Designing a minibinder against hydroxymyristoyl-ACP dehydratase

The target is a hydroxymyristoyl-ACP dehydratase from Erwiniaceae, or possibly one domain of it.

Target sequence: MKPINPLVVATTSEKVVLILEVDGQLPWFDGHFPIQPILPAVAQIDWVMHYAMHYLTVGYQFSSLVQVKFQKPLLPDTRVQLSLHWHVDSHLLTFHFEHYRQQDEAERQSISQGKIRLCPIG

Starting binder, 67 residues: SDADSYRFLKEDLLPLRAYPGKMSKETARYYIPLLRRFASGIKDKKLRKKLYEMLDEFSEAVDRRDQ

A model of the two together, with the target as the first chain:
């Protein structure tokens, strides 16, 4: 599946902030679930790894989920912010998905967040 | 924690057991190896085994389908 082209809000060697337009027609919603489409947990981690490996963690791959917390479903036809922070010394990648509302930043609501341990490729 | 990771991954799988024909074969074959890789990071052997069993059931159901 082809990843969403993000709007890059900010980037440093250790942090990136992305805005994603989550179209309800995206294939990640296929069959998950007929009553209420939500982005699967597996897809959220896959997206995190895709963008982290592109912007921050070149040469590193997924090792384990250290911590995950999910407050709200990631809904189709929404705008979301993905914040990533690469802790190079501990090989920890933190992520935070939240709903993004341009008109009122106080209305941004946490979707999910967690920590992923990475390991070198090869 | 392993319990949180287990619950996180399990929630993707439980409805698929109830509605096995709702996700296309192509999509399921994209998700199954990812779920297996993420589950392999769970250190608790009992929790990891439970996820693998659910994944094996789902994978077998997908393989039996014509779509």
């Amino acid at each position: 599946m082809k990843p969403i082209n993000p709007l890059v809000v900010a980037t440093t060697s250790e942090k990136v902030v992305l805005i994603l337009e989550v179209d309800g027609q995206l294939p990640w919603f296929d069959g998950h679930f007929p009553i209420q489409p939500i982005l699967p947990a597996v897809a959220q981690i896959d997206w995190v790894m895709h963008y982290a490996m592109h912007y921050l963690t070149v040469g590193y791959q997924f090792s384990s989920l250290v911590q995950v917390k999910f407050q709200k479903p990631l809904l189709p036809d929404t705008r979301v912010q993905l914040s990533l922070h690469w802790h190079v010394d501990s090989h920890l990648l933190t992520f935070h998905f939240e709903h993004y509302r341009q008109q009122d930043e106080a209305e941004r609501q946490s979707i999910s967040q967690g920590k992923i341990r990475l390991c070198p490729i090869g | 924690s392993d319990a949180d990771s287990y619950r996180f991954l399990k929630e993707d799988l439980l409805p698929l057991r109830a509605y096995p024909g709702k996700m296309s074969k192509e999509t399921a074959r994209y998700y199954i190896p990812l779920l297996r890789r993420f589950a392999s990071g769970i250190k608790d052997k009992k929790l990891r085994k439970k996820l693998y069993e659910m994944l094996d059931e789902f994978s077998e159901a997908v393989d039996r389908r014509d779509q």

The target's site includes a helix carrying A41, V42, I45 and D46, a strand from F62 to V66 with F70 beyond it, and a stretch of helix and loop from P27 to P34. The binder meets it with two helices, the loop between them and its N-terminus. All structures and outcomes here come from computation, not measurement. Each variant is built from, and compared with, the best design so far, called the incumbent.

What happens with F to R at position 8, S to A at 24 and Y to Q at 31? The binder's F8 lies against target A41, I45, L65, V68 and F70, its S24 hydrogen-bonds to target D30, and its Y31 contacts target W28, P40, V42 and A43.

Result: A large loss is predicted, and no reliable binding pose emerges. Replacing two aromatic rings with polar groups probably costs hydrophobic contact, but the three substitutions cannot be judged separately.

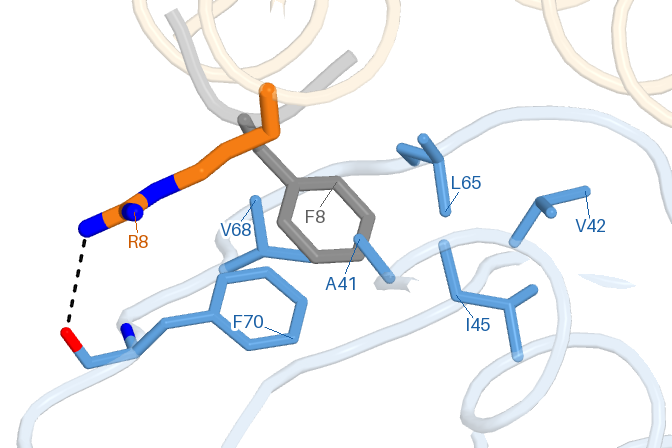
F to R at binder position 8 near target I45, L65 and F70, with the old side chain gray, the new one orange and target residues blue. Each close-up shows one of several predicted models, with close polar atoms joined by dashes; some don't hold up in repeat predictions, and the text doesn't count them.

How does the binder respond to S to T at position 5, K to Y at 22 and G to A at 41? Its S5 touches target L65 and hydrogen-bonds to that residue's backbone, its K22 rests on target P34, and its G41 grazes target S63 and S64.

Result: The modelled interface improves, and this variant becomes the incumbent. Binder T5 keeps the hydrogen bond, binder T5 and A41 both reach target F62, and Y22 covers target G31 and P34. Added nonpolar contact is a plausible cause, though no single substitution can be credited.

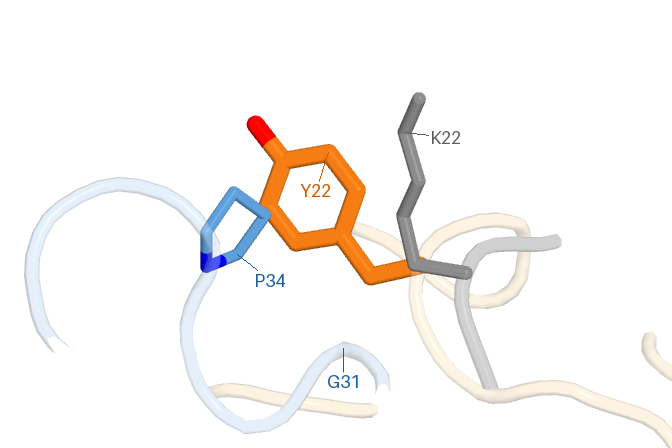
K to Y at binder position 22, with target G31 and P34.

What about Y to E at position 31 alone? In the incumbent, this second-helix tyrosine sits against target W28 and V42.

Result: Computed binding goes down sharply. The glutamate still touches both, along with target P40, but it probably pays heavily for placing a charge among nonpolar side chains.

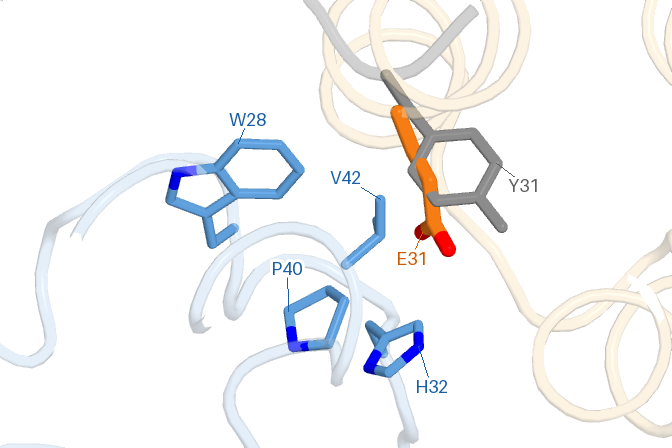
Y to E at binder position 31, with target W28, H32, P40 and V42.

What follows from F to N at position 38? The phenylalanine, further along the second helix, contacts target V42, I45, D46 and F62.

Result: The substitution is predicted to destabilize the complex severely, leaving no dependable pose. A small polar amide likely cannot replace a ring that spans the hydrophobic surface between the target's helix and strand.

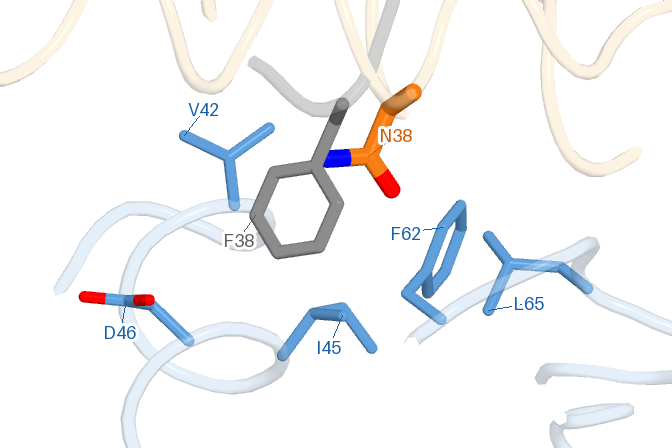
F to N at binder position 38, with target V42, I45, D46, F62 and L65.

How does Y to W at position 30 fare? This second-helix tyrosine leans on target M1 and W28.

Result: Computed binding is essentially unchanged, and the incumbent stays. Tryptophan keeps both contacts and adds target P27, while binder D12 loses its hydrogen bonds to the target backbone. The position seems to accept either aromatic ring.

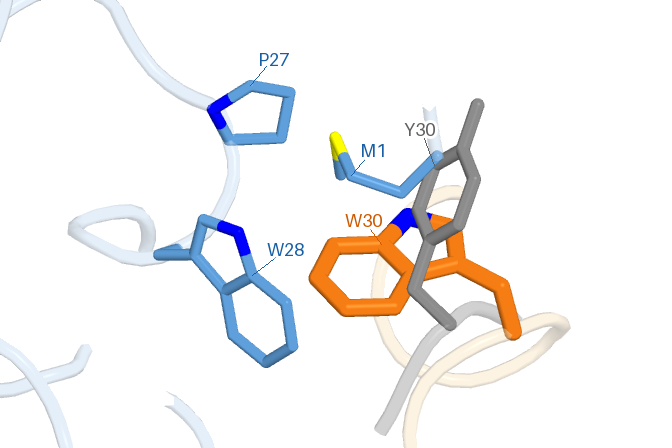
Y to W at binder position 30, with target M1, P27 and W28.

What does S to W at position 1 do? The backbone of this terminal serine hydrogen-bonds to target S64 and to the backbone of target L65.

Result: The modelled interface deteriorates greatly. Tryptophan rests on L65 without those bonds, and binder T5 loses its hold on target F62 and L65. The bulky ring may pry the N-terminus off the strand.

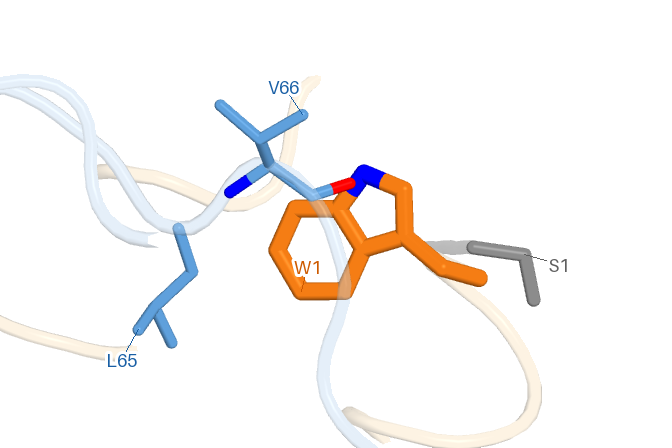
S to W at binder position 1 beside target L65 and V66, with the old binder superimposed on the new pose.

What is the effect of L to K at position 34? The leucine, in the second helix, touches target W28, V42 and D46.

Result: The complex is predicted to be destabilized. Lysine forms a salt bridge with D46 but gives up W28 and V42, which suggests that nonpolar contact is worth more here than a charge pair.

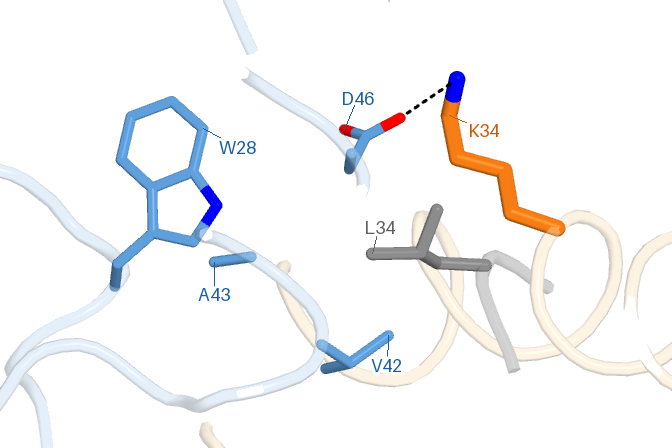
L to K at binder position 34, with target W28, V42, A43 and D46.

What comes of D to N at position 12, Y to R at 22 and Y to R at 31? Binder D12, in the first helix, hydrogen-bonds to the backbone of target A41 and V42. Binder Y22 covers target G31 and P34, and Y31 meets target W28 and V42.

Result: Computed binding goes down. Asparagine preserves the hydrogen bonds, whereas R22 loses target G31 and R31 loses target V42. The missing rings are plausible causes, although neither is isolated here.

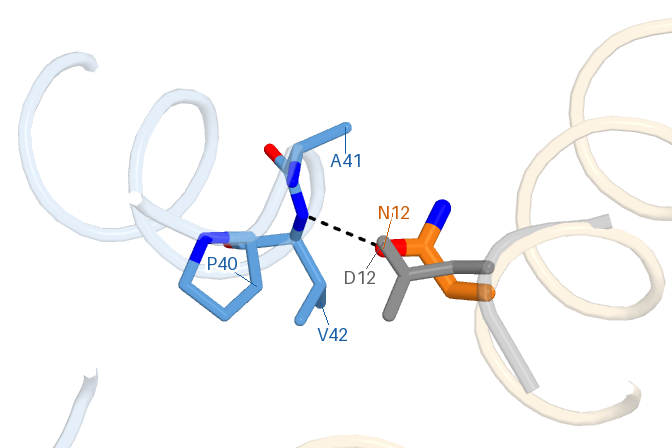
D to N at binder position 12, with target P40, A41 and V42.

How do S to A at position 1, T to N at 27 and Y to F at 31 work together? Binder S1 bonds to the target strand, and Y31 lies on target W28 and V42. Binder T27 touches target P27 and W28 and hydrogen-bonds to the P27 backbone.

Result: The predicted loss is large, with no trustworthy pose. These changes look chemically mild, and without contacts to inspect, the cause remains unclear.

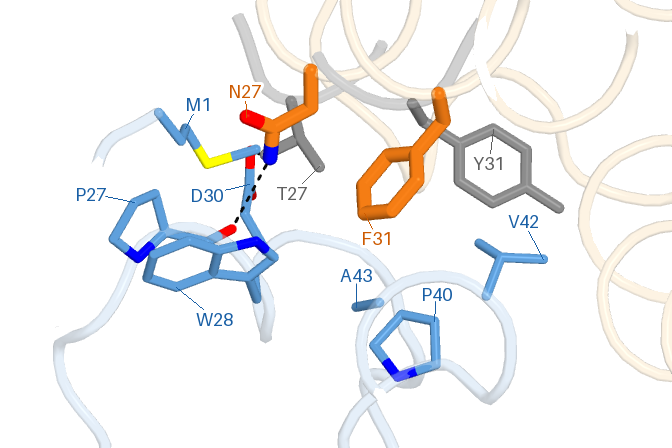
T to N at binder position 27 and Y to F at 31, with target P27, W28, P40 and V42 among the residues drawn.

What about T to W at position 5, F to Y at 8 and A to T at 41? Binder T5 and A41 both touch target F62, and T5 bonds to the target L65 backbone. Binder F8 nestles among target A41, V42, I45, L65 and F70.

Result: The modelled interface deteriorates. Binder W5 reaches target I45, F62 and L65 but lacks the hydrogen bond, Y8 contacts only target V68 and F70, and T41 stays on F62. The ring at 8 appears displaced, perhaps by its own hydroxyl or by the nearby tryptophan.

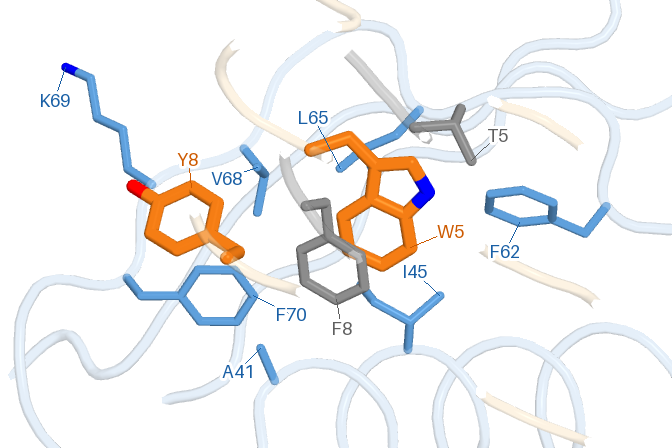
F to Y at binder position 8 and T to W at 5, with target I45, F62, L65, V68 and F70 among the residues drawn.

What happens with M to R at position 23? This loop methionine only brushes target D30 and G31.

Result: A loss is predicted. Arginine skims G31 and forms no salt bridge with D30, while binder T27 loses its packing against target P27 and W28. The slight contacts at position 23 do not explain the outcome.

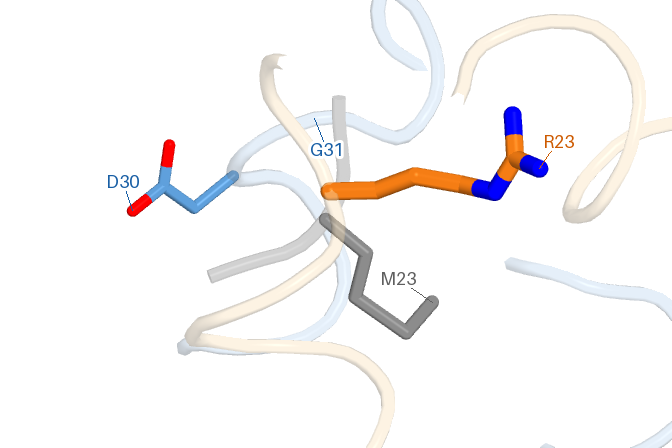
M to R at binder position 23, with target D30 and G31.

What follows from F to Q at position 8, D to W at 12 and A to H at 41? Binder F8 occupies the hydrophobic patch around target I45, L65 and F70, D12 bonds to the backbone of target A41 and V42, and binder A41 touches target F62.

Result: Computed binding drops. Binder Q8 retains only target L65, while W12 takes over the phenylalanine's former partners and forfeits the aspartate's bonds. Binder H41 contacts target Q61, F62 and S63, bonding to the F62 backbone. Covering the patch from another position apparently does not offset what is lost.

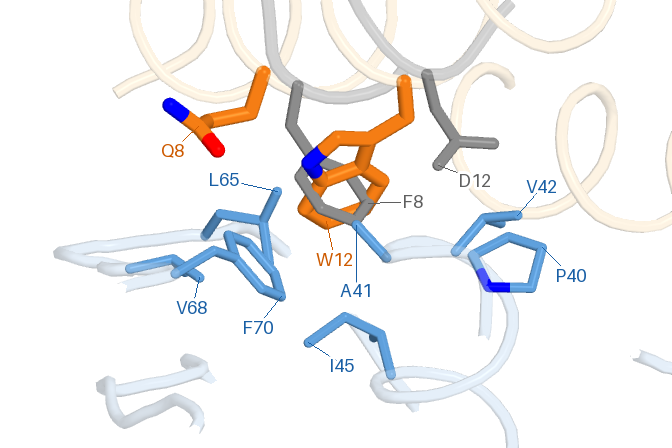
D to W at binder position 12 and F to Q at 8, with target A41, V42, I45, L65 and F70 among the residues drawn.

How does L to Y at position 35 fare? This second-helix leucine touches target V42.

Result: The substitution is predicted to destabilize the complex. Tyrosine finds no partner beyond V42, and binder D12 stops packing against that valine. The larger ring may crowd its surroundings.

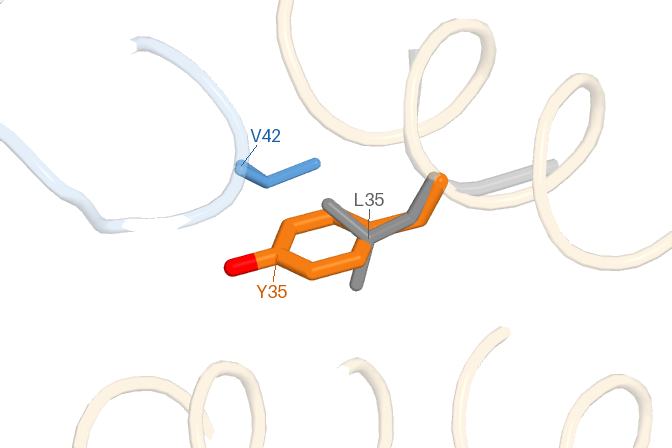
L to Y at binder position 35, with target V42.

What does S to H at position 1 do? The serine's backbone links the binder's N-terminus to target S64 and L65.

Result: Computed binding falls steeply. Histidine touches target V66 without those hydrogen bonds, and binder T5 loses target F62. As with tryptophan, a ring here seems to disrupt pairing with the strand.

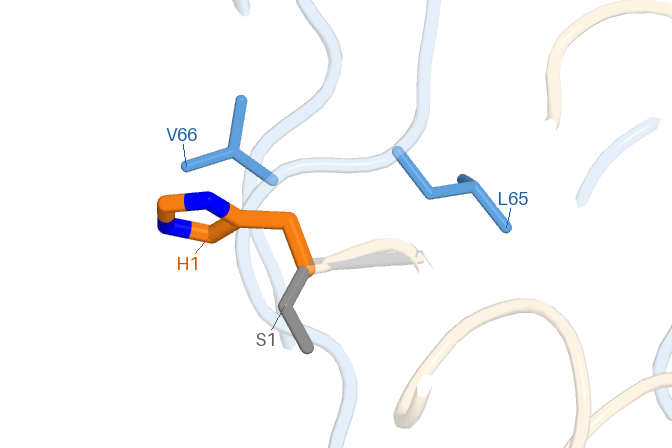
S to H at binder position 1 beside target L65 and V66, with the old binder superimposed on the new pose.

What comes of Y to I at position 31, L to H at 35 and F to R at 38? All three original residues touch target V42, with Y31 also meeting target W28, and F38 meeting target I45, D46 and F62.

Result: A large loss is predicted, and no credible pose is found. The second helix probably loses too much of its hydrophobic face. This fits the earlier asparagine at 38, though the individual effects are unknown.

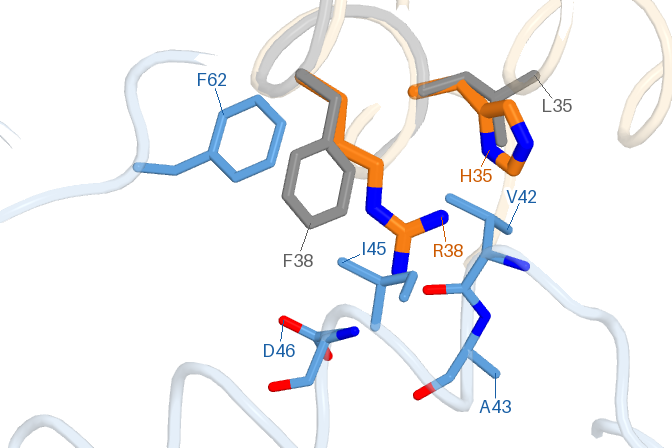
F to R at binder position 38 and L to H at 35 near target V42, A43, I45, D46 and F62, with the variant superimposed on the earlier design's pose.

What is the effect of F to W at position 8? The phenylalanine projects from the first helix toward target A41, V42, I45, L65 and F70.

Result: The modelled interface deteriorates markedly. Tryptophan touches the same residues, but binder S1 and T5 lose their hydrogen bonds to the target L65 backbone. The larger ring likely pushes that end of the helix away from the strand.

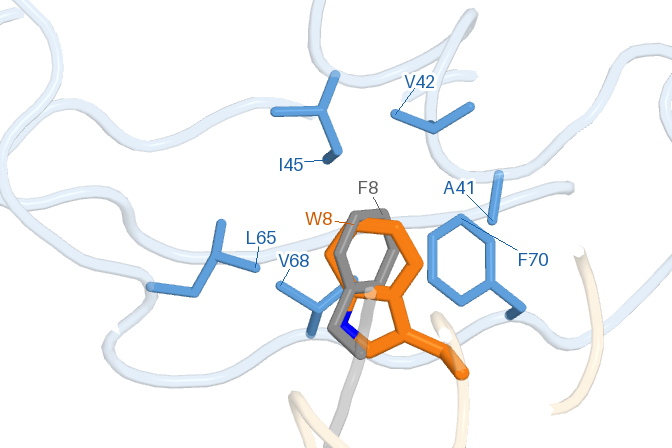
F to W at binder position 8, with target A41, V42, I45, L65, V68 and F70.

How does the binder respond to T to L at position 27? The threonine, early in the second helix, touches target P27 and W28 and hydrogen-bonds to the P27 backbone.

Result: There is a predicted gain, and the variant becomes the incumbent. Leucine trades the hydrogen bond for contact with target M1 while keeping W28, and binder S24 forms hydrogen bonds with the target D30 backbone. Better nonpolar packing and a better-seated loop probably outweigh the contacts lost elsewhere, including those to target H32.

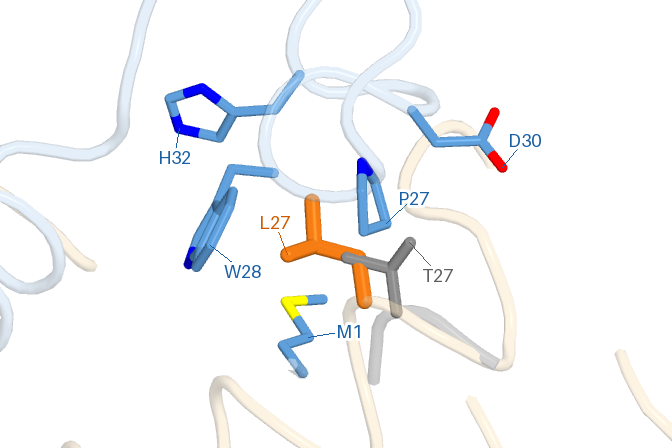
T to L at binder position 27, with target M1, P27, W28, D30 and H32.

This variant is the overall best, predicted to bind far better than the starting design. It carries S to T at position 5, K to Y at 22, T to L at 27 and G to A at 41.

Final sequence: SDADTYRFLKEDLLPLRAYPGYMSKELARYYIPLLRRFASAIKDKKLRKKLYEMLDEFSEAVDRRDQ

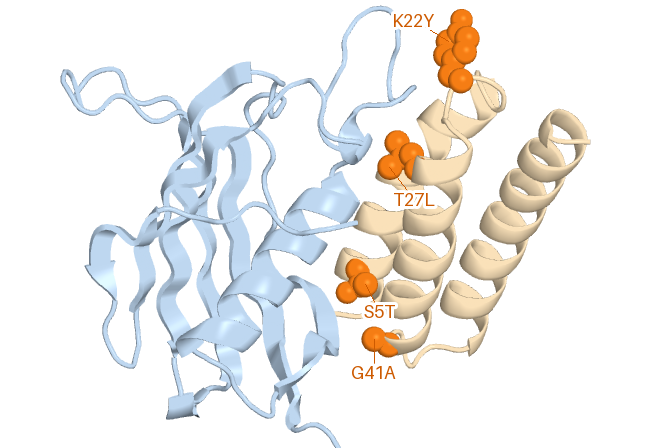
The whole final complex, with the target pale blue, the binder pale orange and side chains that differ from the start as orange spheres.

For this target, the predictions favor a well-fitted hydrophobic face centered on target V42 and I45. On the binder, that means phenylalanine at 8 and 38, tyrosine at 31, and leucine at 34 and 35. Near target M1 and W28, they favor leucine at 27 and accept tyrosine or tryptophan at 30. Hydrogen bonds border this face, from binder S1 and T5 to the target L65 backbone, D12 to the target A41 backbone, and S24 to target D30. Threonine at 5, tyrosine at 22 and alanine at 41 are supported only as a group.

The predictions disfavor charge at binder positions 31 and 34, even with a salt bridge, as well as asparagine at 38 and arginine at 23. They also disfavor rings at position 1 and larger side chains such as tryptophan at 8 or tyrosine at 35.